Q: The target is the DUF1127 domain-containing protein from Cereibacter changlensis: MAYANTTHAAHSGLGDRLGMLVKAVKEALAQRRVFNQTVRELNALTQRELADLGIHRSMITRIATEAAYGK

The starting nanobody, numbered sequentially along its chain, is: QVQLQESGGGLVQPGGSLRLSCAASGLTFSDYYMGWFRQAPGKEREFVAMITGSGGGTDYADSVKGRFTISRDNGKNTVYLQMDSLKPEDTAVYYCAATAFYLEGGRLRIESNSWGQGTQVTVSS

A: All structures and binding effects here are computed, and none is measured.

Q: The binder's Thr52, in CDR2, rests against the target's Arg62. Give me a call on Thr52 to Ile: keep, cut, or indifferent?

A: Indifferent; predicted binding is about flat, so the parent sequence stays. Isoleucine rests on the same arginine, suggesting that the threonine hydroxyl adds little.

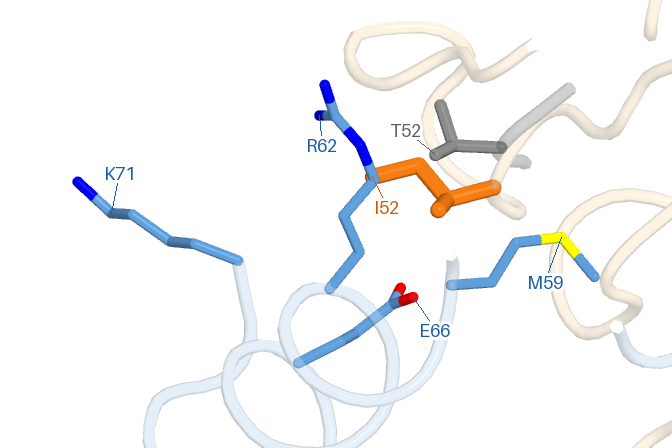
Thr52 to Ile, with the old side chain gray, the new one orange, and target residues including Arg62 and Glu66 blue. In every panel, a dashed line is a polar contact in that particular model; some don't hold up in repeat predictions, and the text doesn't count them.

Q: Gly106, in CDR3, only grazes the target's Val34. How would a binder carrying Gly106 to Leu fare?

A: Likely far better, and this variant becomes the parent sequence. Leucine lies against the target's Ala30, Arg33 and Val34, probably burying a greasy stretch of helix that glycine leaves exposed.

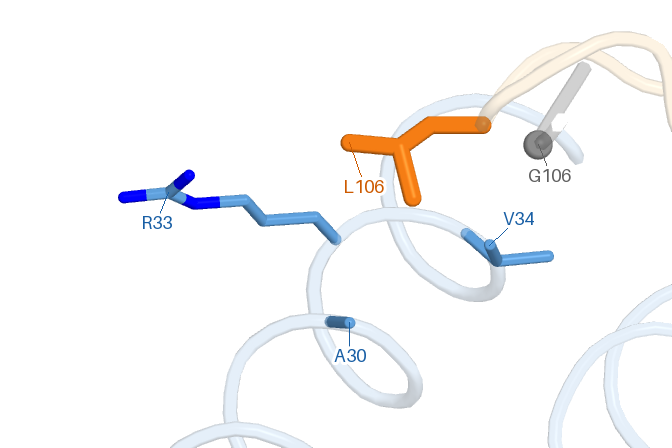
Gly106 to Leu beside the target's Ala30, Arg33 and Val34.

Q: Nearby, the binder's Leu108 contacts the target's Thr38 and Ala67. Does Leu108 to Val compromise recognition?

A: Yes, severely in the prediction, so leucine stays. Valine only brushes those residues and the target's Val34. It is also hydrophobic, but apparently too short to fill the space.

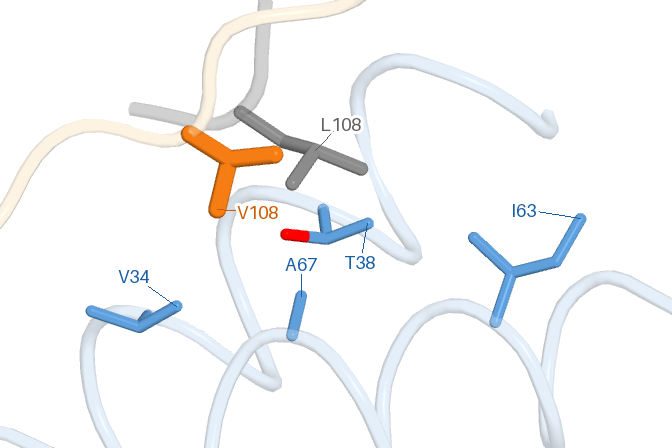
Leu108 to Val with the target's Val34, Thr38, Ile63 and Ala67.

Q: Ile51, in CDR2, hardly reaches the target's Met59. Should I prioritize Ile51 to Asp?

A: No, deprioritize it; predicted binding falls. Aspartate makes no lasting target contact, and the binder's Met50, Leu106 and Arg107 each lose an interaction, including Arg107's salt bridge to the target's Glu41. Position 51 usually faces a nanobody's core, where a charge could unsettle the loops.

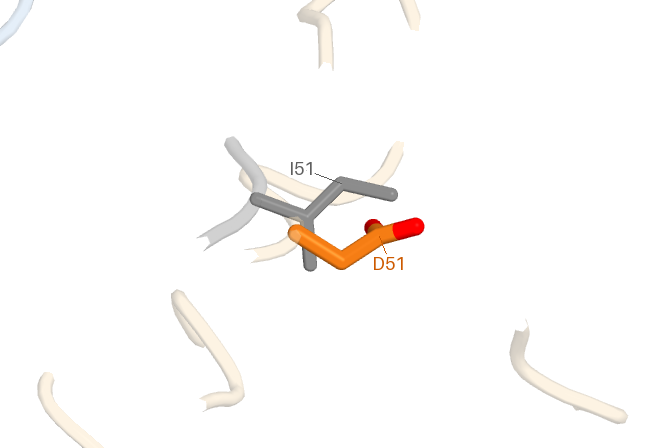
Ile51 to Asp, with no target residue close enough to draw.

Q: The binder's neighboring Met50 lies against the target's Ile55 and Met59. Is Met50 to His expected to increase affinity?

A: No; a decrease is expected, and methionine stays. Histidine keeps Met59 but loses Ile55. A rigid, polar ring probably fits this hydrophobic patch less well than a flexible chain.

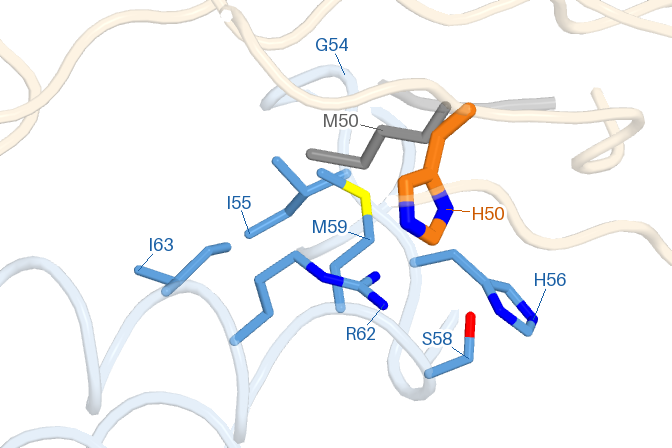
Met50 to His amid target residues including Ile55 and Met59.

Q: Gly57, in CDR2, skims the target's Met59 and Arg62. What is your call on Gly57 to Gln?

A: Cut; predicted binding worsens. Glutamine does reach Arg62, but the binder's Asn113 and Trp115 lose backbone hydrogen bonds to the target's Leu53 and Asp52, respectively. The new contact may be too modest to offset that shift.

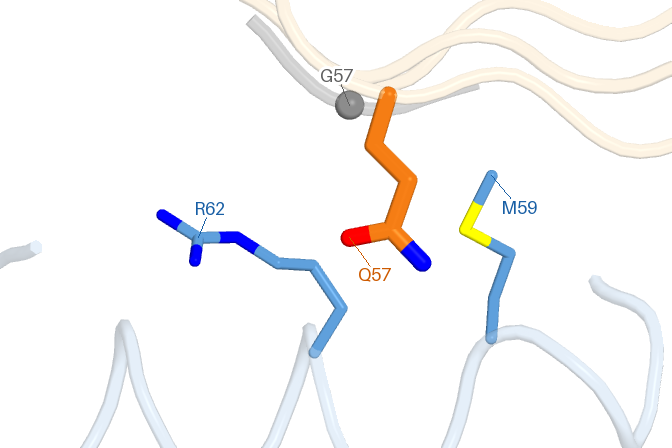
Gly57 to Gln near the target's Met59 and Arg62.

Q: Phe101, in CDR3, sits on the target's Ile55 and Ile63. How would Phe101 to Leu compare with the parent sequence?

A: Likely far worse, so it is dropped. No reliable bound arrangement emerges, leaving the new contacts unknown. The two isoleucines may need the broad face of an aromatic ring.

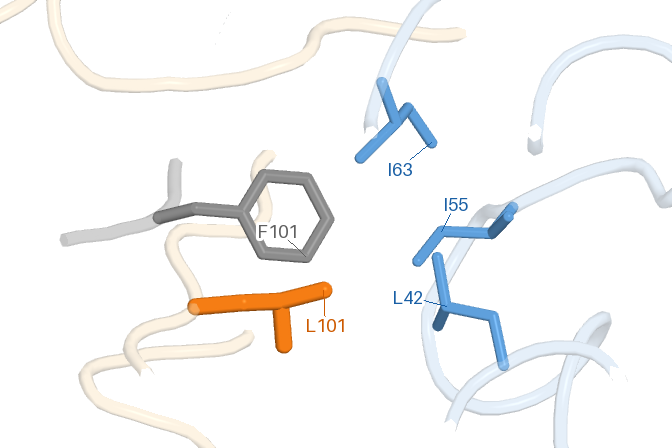
Phe101 to Leu with the target's Leu42, Ile55 and Ile63.

Q: Thr58, in CDR2, grazes the target's Arg62, while Asn113, in CDR3, touches the target's Leu53 and hydrogen-bonds to its backbone. Do Thr58 to Trp and Asn113 to Gln together compromise recognition?

A: No, predicted recognition improves, and both enter the parent sequence. Trp58 only brushes the target's Met59 and Arg62. Gln113 still touches Leu53 but without the hydrogen bond, and the binder's Trp115 loses the target's Asp52. These contacts don't explain the gain, and neither mutation can be credited alone.

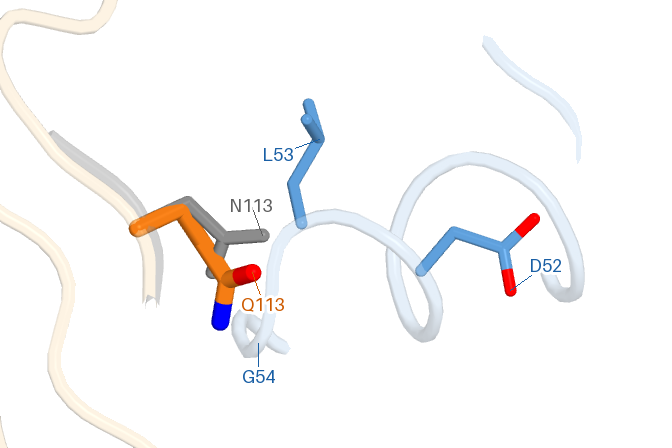
Asn113 to Gln beside the target's Asp52, Leu53 and Gly54.

Q: Tyr102, in CDR3, has no consistent contact with the target. Does Tyr102 to Glu deserve priority?

A: Not particularly; predicted binding is essentially unchanged, and tyrosine stays. Glutamate also finds no partner, so this position probably faces solvent.

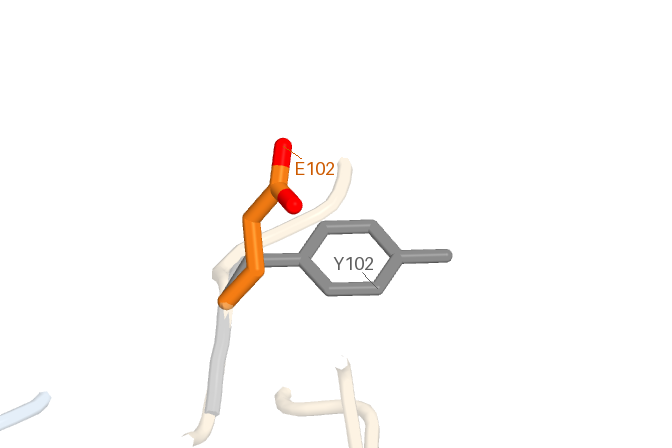
Tyr102 to Glu, with no target residue near enough to show.

Q: The binder's Leu108 contacts the target's Thr38 and Ala67, and its Gln113 touches the target's Leu53. Are Leu108 to Asn and Gln113 to Arg together expected to raise affinity?

A: No; a large decrease is expected, with no trustworthy model of the complex, and both are dropped. Replacing a well-fitted leucine with a polar group is a plausible cause, given the valine result, but the arginine could also contribute.

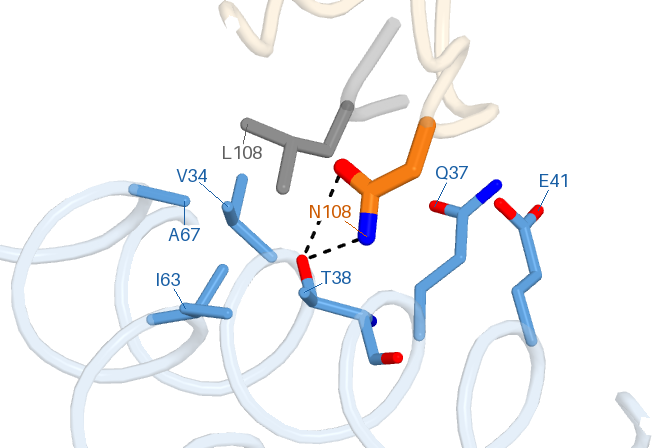
Leu108 to Asn among target residues including Val34, Thr38 and Ala67.

Q: In the current parent sequence, Thr52 contacts the target's Glu66, and Ile110, in CDR3, contacts the target's Leu53. Keep or cut Thr52 to Asp with Ile110 to Phe?

A: Cut; predicted binding worsens. Asp52 forms a salt bridge with the target's Arg62, and Phe110 reaches the target's Leu42, Leu53 and Ile55, but the binder's Phe101 loses Ile55. The new ring may crowd Phe101 aside, though the effects of the two mutations can't be separated.

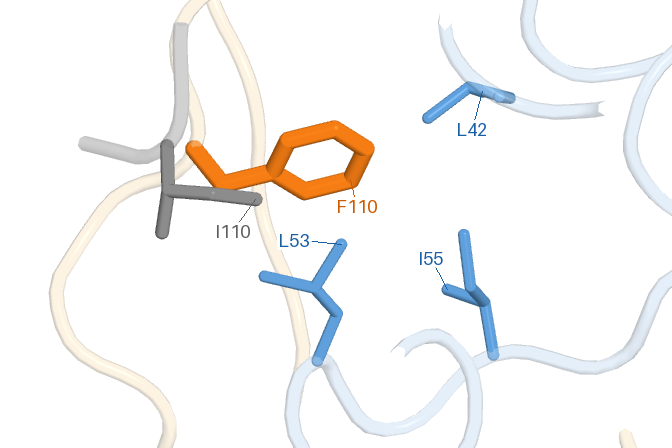
Ile110 to Phe against the target's Leu42, Leu53 and Ile55.

Q: Back at the binder's Phe101, which covers the target's Ile55 and Ile63, how would Phe101 to Met fare?

A: Likely far worse than the parent sequence, which stays. The prediction settles on no convincing placement of the binder. As with leucine, hydrophobicity without the ring seems insufficient.

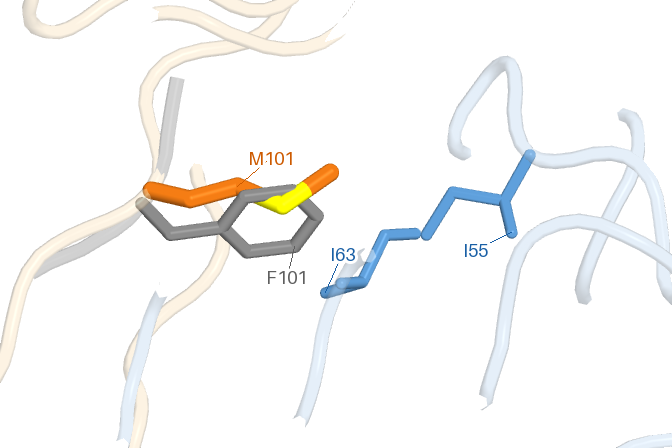
Phe101 to Met near the target's Ile55 and Ile63.

Q: The binder's Trp58 lightly touches the target's Met59 and Arg62. Does Trp58 to Tyr compromise recognition?

A: No, predicted recognition is about the same, and tryptophan is retained. Tyrosine makes the same faint contacts, so nothing specific to tryptophan appears necessary.

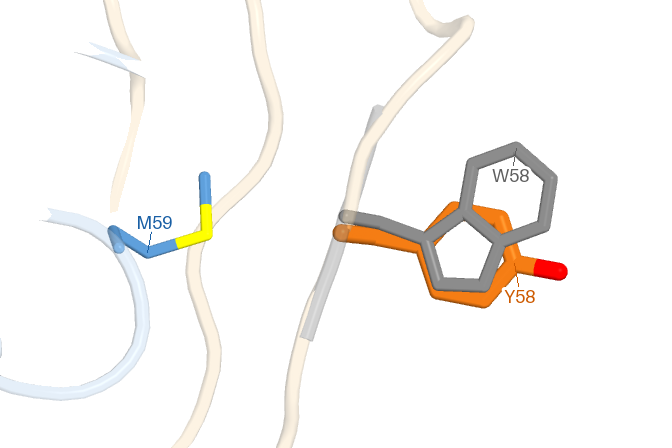
Trp58 to Tyr near the target's Met59.

Q: The binder's Phe101 rests on the target's Ile55 and Ile63, and its Arg107 pairs with the target's Glu41. Should I prioritize Phe101 to Val with Arg107 to His?

A: No; predicted binding falls sharply, and no dependable complex forms. Valine removes the ring, as the other Phe101 mutations do, while mostly neutral histidine would probably forfeit the salt bridge. Their separate costs are unknown, and neither is kept.

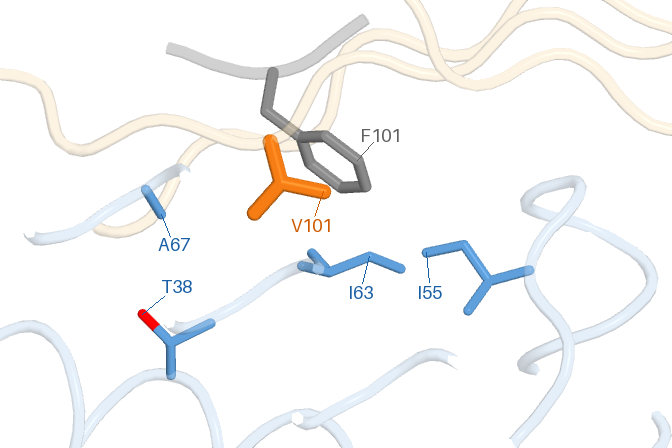
Phe101 to Val with the target's Thr38, Ile55, Ile63 and Ala67.

Q: The binder's Ile110 leans on the target's Leu53. Is Ile110 to Tyr expected to increase affinity?

A: No; a large decrease is expected, so isoleucine stays. The bound geometry is too uncertain to read. A bulky ring with a hydroxyl may sit poorly among the target's leucines, and the earlier variant containing Phe110 also does worse.

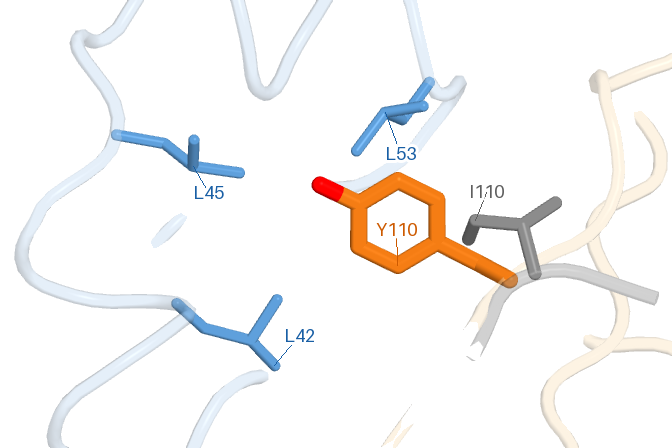
Ile110 to Tyr with the target's Leu42, Leu45 and Leu53.

Q: The binder's Gly57 has only glancing contact with the target's Met59 and Arg62. What is your call on Gly57 to Tyr?

A: Keep; predicted binding improves, making this the parent sequence. Tyrosine both lies against Arg62 and hydrogen-bonds to it, although the binder's Tyr33 loses the target's Met59. An aromatic face and a hydroxyl plausibly suit arginine better than glutamine does, though that variant has a different parent sequence.

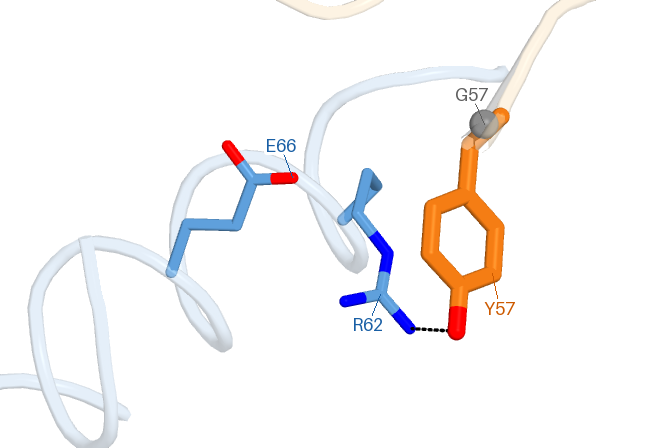
Gly57 to Tyr beside the target's Arg62 and Glu66.

Q: Tyr33, in CDR1, contacts the target's Ile63 and hydrogen-bonds to its Glu66. How would the binder fare with Tyr33 to Arg?

A: Likely far worse, so tyrosine stays. No credible binding mode is found. Arginine could in principle pair with Glu66, but it probably cannot replace the ring against Ile63, and the target's nearby Arg62 may repel it.

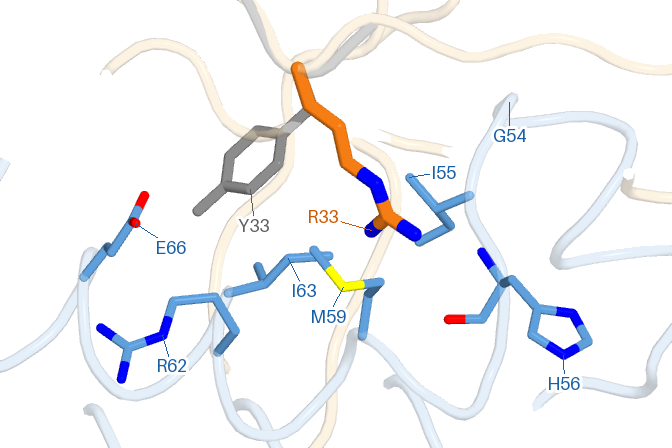
Tyr33 to Arg, laid onto the earlier design's pose, with target residues including Arg62, Ile63 and Glu66.

Q: Which design comes out best overall?

A: The one carrying Gly57 to Tyr, Thr58 to Trp, Gly106 to Leu and Asn113 to Gln. It is predicted to bind far better than the start, with a confidently modelled interface.

Its sequence is: QVQLQESGGGLVQPGGSLRLSCAASGLTFSDYYMGWFRQAPGKEREFVAMITGSGGYWDYADSVKGRFTISRDNGKNTVYLQMDSLKPEDTAVYYCAATAFYLEGLRLRIESQSWGQGTQVTVSS

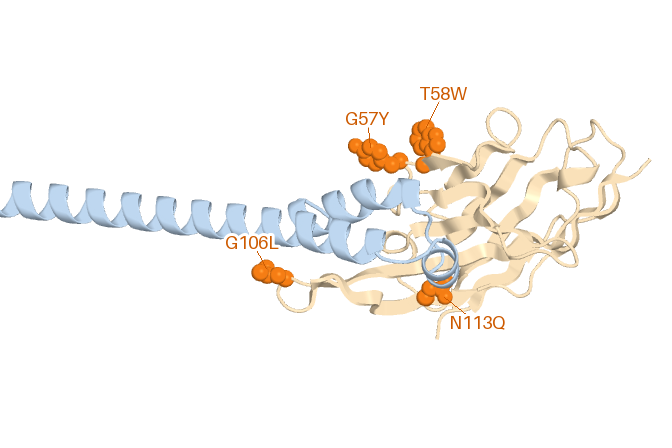
The final complex, with the target pale blue, the binder pale orange, and side chains that differ from the start as orange spheres.

Q: What does this target want from a binder?

A: The predictions favor well-fitted hydrophobic side chains. In CDR3, that means phenylalanine at 101 over the target's Ile55 and Ile63, leucine at 106 on Ala30, Arg33 and Val34, leucine at 108 against Thr38 and Ala67, and isoleucine at 110 on Leu53. The binder's Met50 adds cover for the target's Ile55 and Met59.

They also favor tyrosines that both pack and hydrogen-bond: the binder's Tyr33 at the target's Ile63 and Glu66, and its Tyr57 at Arg62. The binder's Arg107 supplies a salt bridge to the target's Glu41, while its Trp58 and Gln113 are supported only as a pair. Binder positions 52, 58 and 102 each tolerate an alternative.

The predictions argue against losing the ring at binder position 101, shortening 108, placing an aromatic at 110, or putting histidine at 50, aspartate at 51, glutamine at 57 or arginine at 33.